Interviewer: How does a small helical protein grip a site where greasy side chains lie among charged groups and exposed loops? The target is a bacterial protein containing a tRNA (guanine-N(1)-)-methyltransferase C-terminal domain.

Target sequence: MSSLSIALIHHPVYDKNRQVVATAVTNLDLHDIARAARTYGLFRYYVVTPVKEQQALANRIVGHWQEGWGAGYNPKRKEALSLVRVVPSLDEAVADLSRETGVKPLLVATGAAERTDTIGCPDLAARLARDERPHLLLFGTGWGLTEEVFARADMVLEPIRGYDTYNHLSVRAAAAIIMDRLRGDRGRQG

The starting binder has 66 residues: SEYEKKFKEIIELADIAAKKGNEEAKDKLYDLYFQVALKVHEGGFSKYKDEVDKTFDELEKKVLNQ

Computed backbone of the complex, before any changes:
């Protein structure tokens, strides 16, 4: 069974005008995605930002929960945040995961837009069950991952489909839904 | 300056959040700092970084000591 990890990418991503930008890290994303990742047994949660001040604050927040004020207050949050790695780029996330697992991960891009040649969650879950290579899910903030990031991906996960054409889930919601579809109890062998 | 006015506003909001003394107030302080840090980076105002970091450290301690 392969490991599953997630990267939340703050740069490069699109804004609403399709300009390549960096977005701000949020405390809600940090905590909520870490808690979901721990719940579904993910290996690492990469927070990807080239902005050094964002890296420093994110590391300080994680540090509060590992050894500081928060560690005694909420041990469950400490456990979830232990998965977090703050890195300057996708390349550094891939390098770190390769060192941790001993093999280069397969990259799985996500997004709201329909794309050709996508993999569905049931097929990806089956792949995770039999393939020993680590998989790294890529989520974009803002208005989504750039085409450069999609071009690097080994697979593209089909979008979550809703009731109609409205498809604007928060990244926290999208990540939790996908984690559940891939690693939730209903998708396991008895 | 515009930067100084925004920074003062953030300090005032952080002080209000500290008086409420909860996780919501702390979350708002962190999110405010993430946004200020990004704006400082985008605007090339890196010379203010040490001042922003020091002031934020003081405000964070104030919020945590509630």
């Amino acid at each position: 069974m392969s490991s599953l990890s997630i990267a939340l990418i703050h740069h490069p991503v699109y804004d609403k005008n399709r300009q390549v930008v960096a977005t701000a890290v949020t405390n809600l994303d940090l905590h909520d995605i870490a808690r979901a990742a721990r719940t579904y047994g993910l290996f690492r949660y990469y927070v990807v930002t080239p902005v050094k001040e964002q890296q420093a604050l994110a590391n300080r927040i994680v540090g509060h929960w590992q050894e500081g004020w928060g560690a005694g207050y909420n041990p469950k949050r400490k456990e979830a945040l232990s998965l977090v790695r703050v890195v300057p780029s996708l390349d550094e996330a891939v390098a770190d995961l390769s060192r941790e697992t001993g093999v280069k991960p397969l990259l799985v891009a996500t997004g709201a837009a329909e794309r050709t040649d996508t993999i569905g969650c049931p097929d990806l879950a089956a792949r995770l069950a039999r393939d020993e290579r680590p998989h790294l899910l890529l989520f974009g903030t803002g208005w989504g991952l750039t085409e450069e990031v999609f071009a690097r991906a080994d697979m593209v996960l089909e979008p979550i489909r809703g009731y109609d054409t409205y498809n604007h889930l928060s990244v926290r919601a999208a990540a939790a839904i996908i984690m559940d579809r891939l690693r939730g109890d209903r998708g396991r062998q008895g | 300056s515009e930067y100084e006015k925004k920074f003062k506003e953030i300090i005032e909001l952080a002080d209000i959040a500290a008086k409420k003394g909860n996780e919501e107030a702390k979350d708002k302080l962190y999110d405010l700092y993430f946004q200020v840090a990004l704006k400082v980076h985008e605007g090339g105002f890196s010379k203010y970084k040490d001042e922003v970091d020091k002031t934020f450290d003081e405000l964070e301690k104030k919020v945590l000591n509630q």

Designer: It has to cover the nonpolar patches while giving partners to the polar groups it buries. The target offers a loop from Ala22 to Thr26, another bearing Pro50 and Val51, and a helical face running from Glu53 to Ile61. Every structure and binding outcome here is computed, not measured.

Interviewer: The first trial swaps D27N and H41Y into the starting design. Good or bad for predicted binding?

Designer: Bad, by a wide margin. Binder Asp27 hydrogen-bonds to target Asn27, and binder His41 rests against target Val51, both from the second helix. One swap removes a charge and the other enlarges a ring. The variant cannot be placed reliably, and either could be responsible.

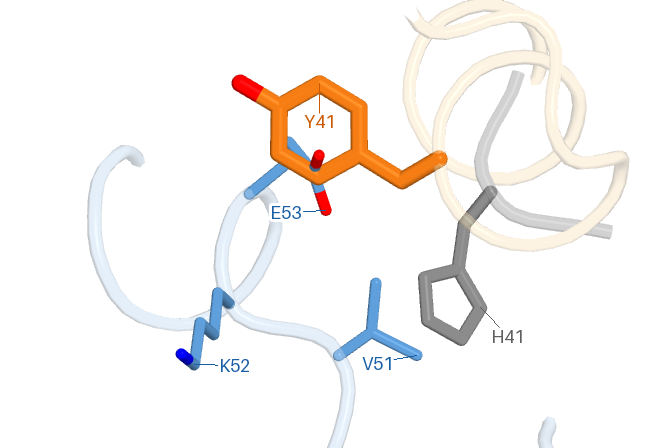
H41Y overlaid on the earlier pose near target Val51, Lys52 and Glu53, with the old side chain gray, the new one orange and target residues blue. Throughout, dashed lines are the polar contacts of just the one model drawn; the text goes by what most predictions agree on, which may be fewer bonds.

Interviewer: Describe the change in predicted affinity from E23Q, Y30F, F56N and E60Q.

Designer: Predicted affinity falls. In the incumbent, Tyr30 lies against target Asn27, Leu57 and Ile61, Phe56 meets target Leu57 and Arg60, and Glu60 forms a salt bridge with that arginine. Glu23 is peripheral. Giving up a hydroxyl, a ring and charges may all contribute, but the variant's position is uncertain.

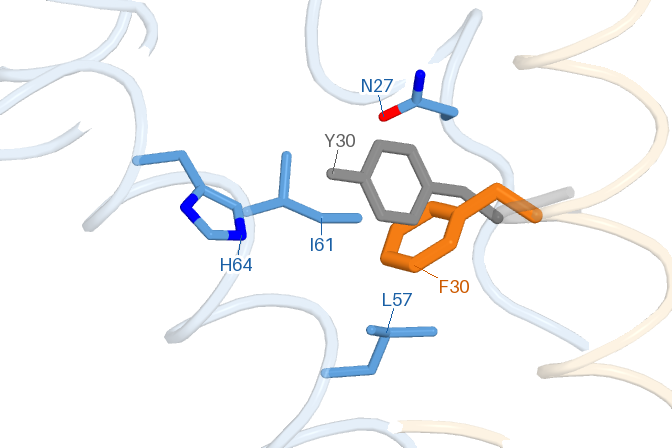
Y30F overlaid on the earlier pose, with target Asn27, Leu57, Ile61 and His64.

Interviewer: If the A14I variant were built, would it be expected to beat the incumbent?

Designer: Most likely, yes, and by a lot, so it becomes the incumbent. Neither alanine nor isoleucine at this first-helix position keeps steady contact with the target. Elsewhere, binder Phe7 gains contact with target Glu53, Ile11 meets target Arg60, and Tyr33 hydrogen-bonds to Glu53. Lys49 and Phe56 on the binder's third helix let go. I infer that the larger side chain changes how the helices sit together.

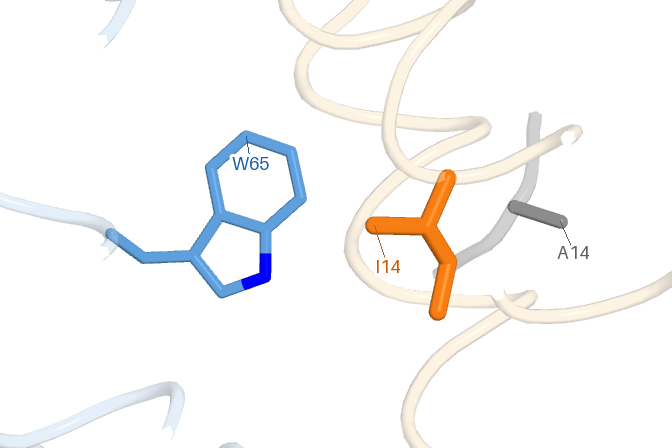
A14I with the old binder overlaid on the new pose, showing target Trp65.

Interviewer: Predicted gain, loss or no change from D31Q and Y33D?

Designer: A large loss, with no dependable binding geometry. Binder Asp31 hydrogen-bonds to the backbone of target Asn27, a fit that the longer glutamine may spoil. Binder Tyr33 lies against target Glu53 and Leu57, so aspartate would remove that cover and bring like charges together.

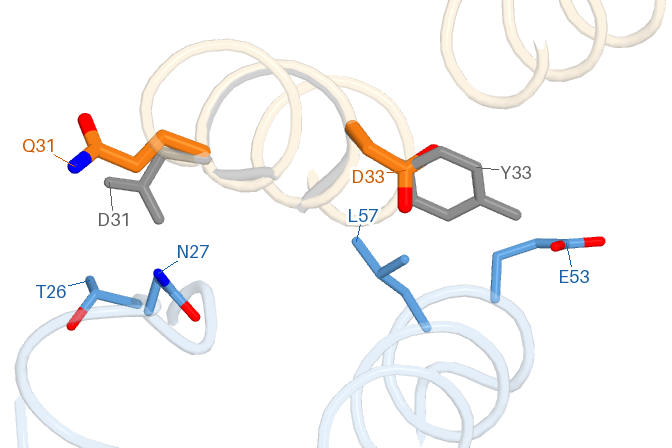
Y33D and D31Q overlaid on the earlier pose, with target Thr26, Asn27, Glu53 and Leu57.

Interviewer: Are Y30R, F34R, L38Y and H41F together good or bad in the predictions?

Designer: Very bad. Binder Phe34 sits centrally, against target Val25, Thr26, Gln54, Leu57, Ala58 and Ile61, with Tyr30 alongside. Arginines would push charge into that largely nonpolar area. Leu38 and His41, facing the target's loops, change too, and without a credible pose I cannot divide the blame.

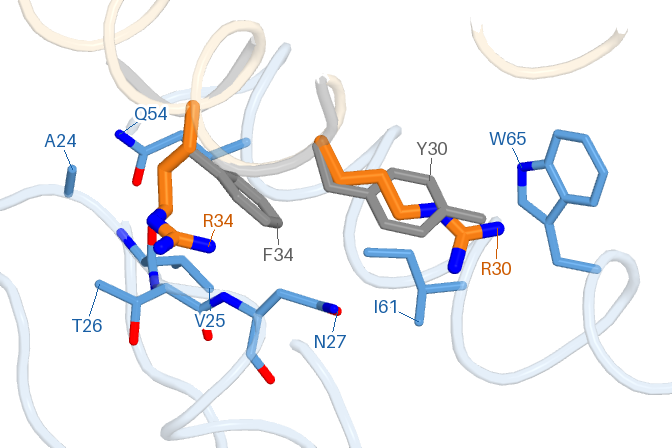
F34R and Y30R overlaid on the earlier pose, with target Ala24 to Asn27, Gln54, Ile61 and Trp65.

Interviewer: What happens to predicted affinity with I14P and A37L?

Designer: It falls sharply. Binder Ala37 touches target Glu53, and leucine reaches Leu57 as well, but binder Phe7 and Tyr33 lose their hold on Glu53. Proline, which also makes no steady target contact, may distort the first helix, or leucine may crowd its neighbours. An added contact need not improve a design.

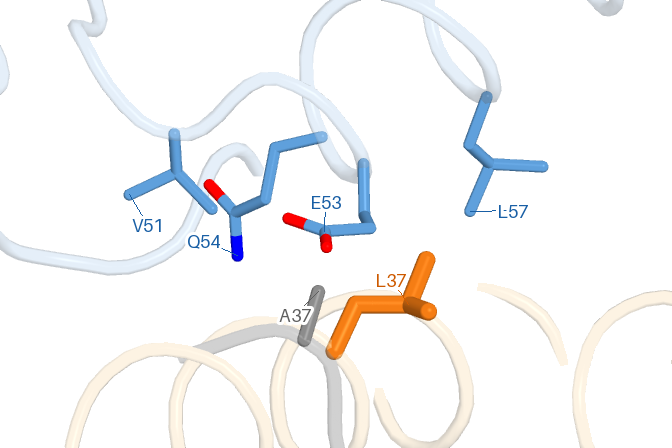
A37L with target Val51, Glu53, Gln54 and Leu57.

Interviewer: Would L38F be expected to outdo the incumbent?

Designer: Probably not; it would fall far short. Binder Leu38 nestles against target Ala22, Thr23 and Ala24, whereas the phenylalanine variant finds no convincing placement. This swap comes alone, so the loss belongs to it. The loop seems to need a particular shape, which a rigid ring does not supply.

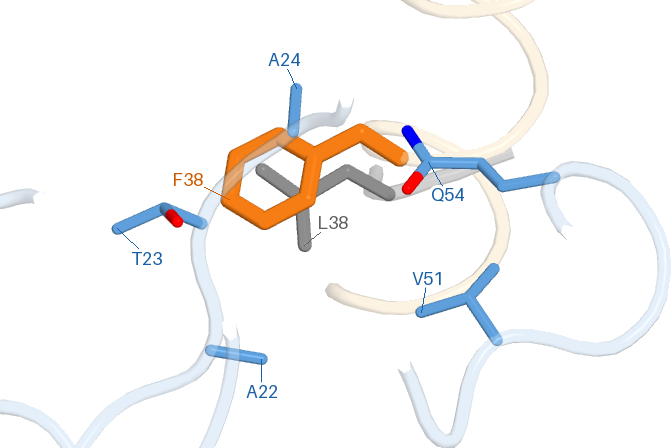
L38F with target Ala22, Thr23, Ala24, Val51 and Gln54.

Interviewer: A18T with F34L: a predicted gain, a loss or no change?

Designer: A heavy loss. Leucine at binder position 34 keeps most of the ring's contacts and the backbone hydrogen bond to target Gln54, but no longer reaches target Ala58 or Ile61. That suggests an underfilled hollow. Position 18 has no steady target contact either way, though threonine could unsettle the first helix.

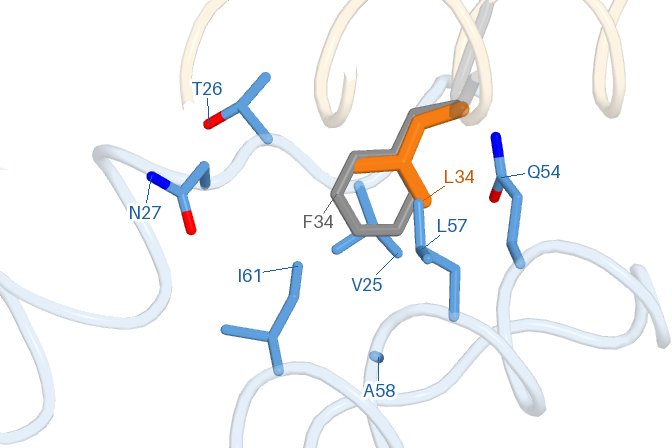
F34L with target Val25, Thr26, Asn27, Gln54, Leu57, Ala58 and Ile61.

Interviewer: Do F7N, I11A, L38T and E42M look good or bad for computed binding?

Designer: Decidedly bad. Binder Phe7, Ile11 and Leu38 meet target Glu53, Arg60 and the Ala22 loop respectively, while Glu42 only grazes target Ala22. Shrinking those hydrophobic side chains plausibly weakens both the interface and the binder's fold, but the modelled complex is too uncertain to tell.

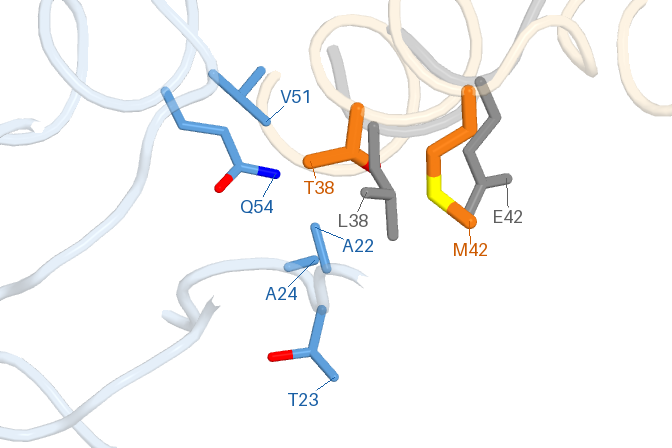
L38T and E42M overlaid on the earlier pose, with target Ala22, Thr23, Ala24, Val51 and Gln54.

Interviewer: How does predicted affinity respond to L38M and H41P?

Designer: It drops steeply, and no clear pose emerges. Methionine lacks the branched shape that binder Leu38 presents to the target loop. Proline removes the ring that meets target Val51 and may disrupt the end of the second helix.

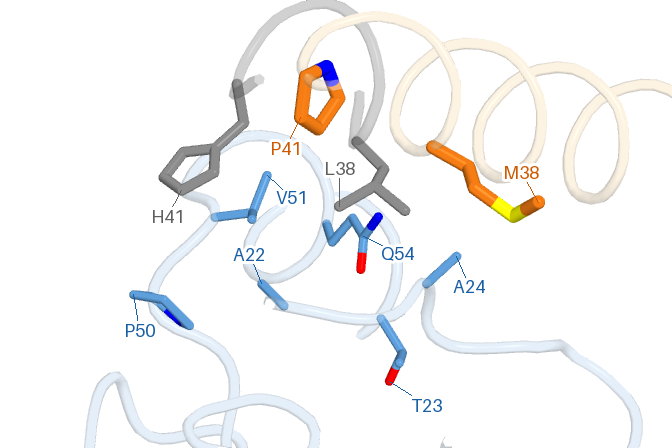
L38M and H41P with target Ala22, Thr23, Ala24, Pro50, Val51 and Gln54.

Interviewer: Would a variant with H41Y and E42Q be predicted to beat the incumbent?

Designer: Most likely, yes, and both swaps carry forward. Where histidine touches only target Val51, tyrosine also reaches target Ala22 and Pro50, so the larger ring may bridge the loops. Binder Gln42 just brushes Ala22, as glutamate does, and binder Tyr33 loses its hydrogen bond to target Glu53. The contacts point to tyrosine without isolating it. They also cast suspicion on D27N in the first trial, although that variant lacks Ile14.

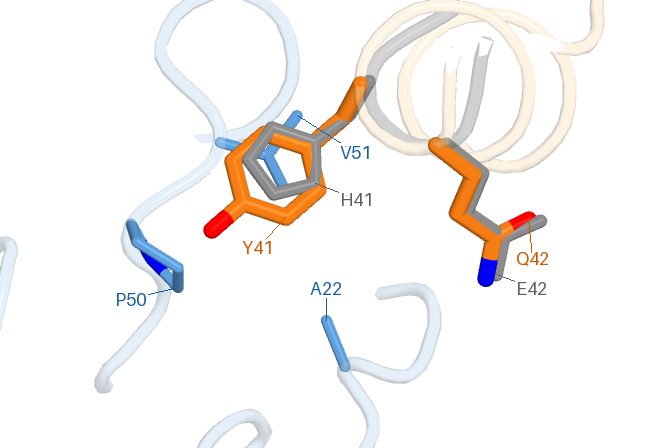
H41Y and E42Q with target Ala22, Pro50 and Val51.

Interviewer: Gain, loss or no change in the predictions for D31P, Q35D, L38H and Y41F?

Designer: A major loss, with the binding mode unresolved. Proline cannot make binder Asp31's side-chain hydrogen bond and would probably kink the helix. Histidine brings a polar ring to Leu38's place on the target loop. Binder Gln35 only skims target Ala24, and the value of Tyr41's hydroxyl cannot be judged amid so many changes.

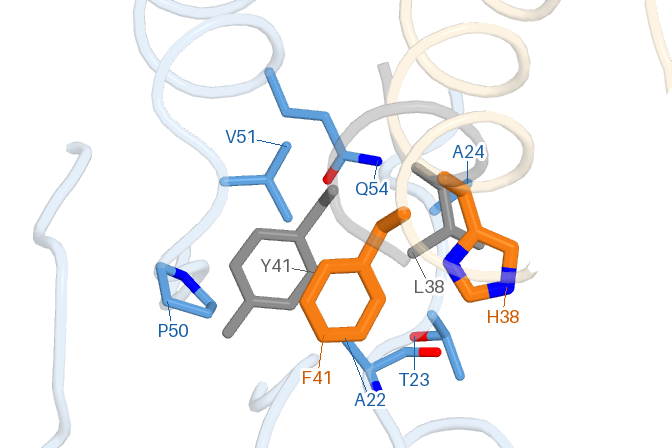
Y41F and L38H overlaid on the earlier pose, with target Ala22 to Ala24, Pro50, Val51 and Gln54.

Interviewer: Good or bad for modelled binding: I11L, Y30L, L38I and Y41L?

Designer: Strongly bad. Binder Tyr30 and Tyr41 give up broad rings that cover target Leu57 and Ile61, and Pro50 and Val51, respectively. The other swaps shift the branching beside target Arg60 and the Ala22 loop. The variant has no trustworthy pose, but hydrophobicity alone appears insufficient.

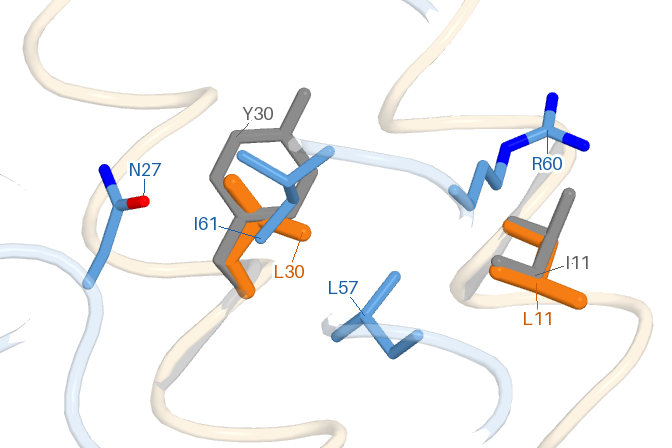
Y30L and I11L overlaid on the earlier pose, with target Asn27, Leu57, Arg60 and Ile61.

Interviewer: Describe the effect of F34L and Y41E on predicted affinity.

Designer: It falls a long way, and the binder's placement becomes doubtful. Leucine again replaces the central ring, while glutamate puts charge where binder Tyr41 covers nonpolar target loop residues. Both variants carrying F34L fare poorly, which implicates it, though it never comes alone.

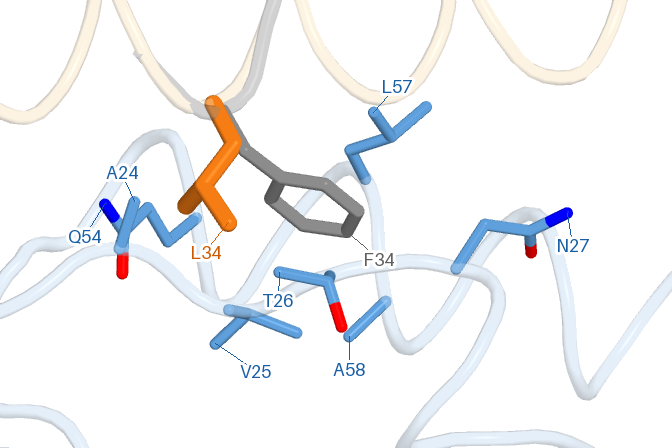
F34L overlaid on the earlier pose, with target Ala24 to Asn27, Gln54, Leu57 and Ala58.

Interviewer: With Y3E, F7L, E24D and K26L, would the binder be expected to beat the incumbent?

Designer: Most likely, yes, so these swaps are kept. Binder positions 3, 24 and 26 have no steady target contact before or after, and Leu7 only glances off target Glu53, where Phe7 lies against it. The contacts do not explain the gain. Changes in the binder's own packing or charge are possible causes.

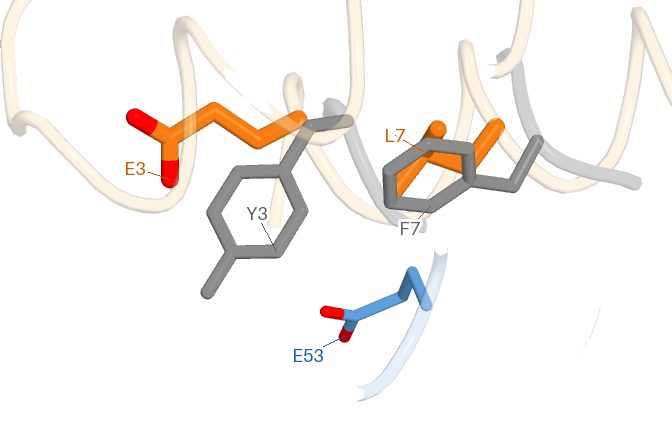
F7L and Y3E with target Glu53.

Interviewer: Which design comes out best overall?

Designer: That one, carrying Y3E, F7L, A14I, E24D, K26L, H41Y and E42Q. It is predicted to bind far better than the start, with a confidently modelled interface.

Its sequence is: SEEEKKLKEIIELIDIAAKKGNEDALDKLYDLYFQVALKVYQGGFSKYKDEVDKTFDELEKKVLNQ

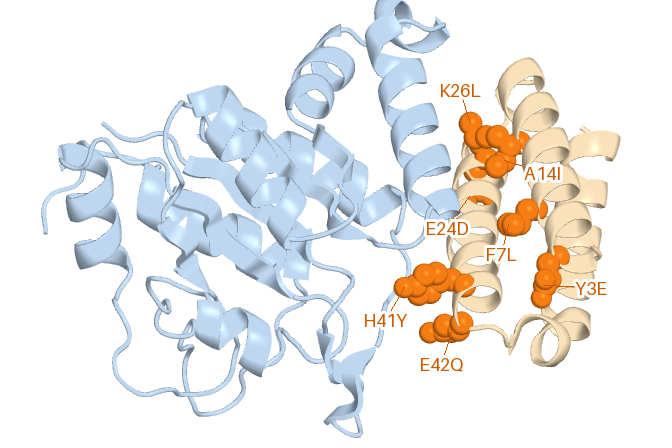
The whole final complex, with the target pale blue, the binder pale orange and side chains that differ from the start as orange spheres.

Interviewer: What does this target want from a binder?

Designer: The predictions favor one helix carrying most of the interface. Binder Phe34 provides a large nonpolar centre, flanked by Tyr30 over target Leu57 and Ile61, and Tyr33 over target Glu53 and Leu57. Position 37 stays small, Leu38 fits target Ala22 to Ala24, and Tyr41 covers target Pro50 and Val51. For polar anchors, binder Asp27 and Asp31 hydrogen-bond to target Asn27, and binder Asp15 forms a salt bridge with target Arg60. Behind the interface, isoleucine is favored over alanine at binder position 14.

The clearest thing to avoid is phenylalanine at position 38. More tentatively, since those swaps come in groups, the predictions disfavor other replacements for Leu38, prolines in the helices, and trading the second helix's aromatic rings for smaller or charged side chains.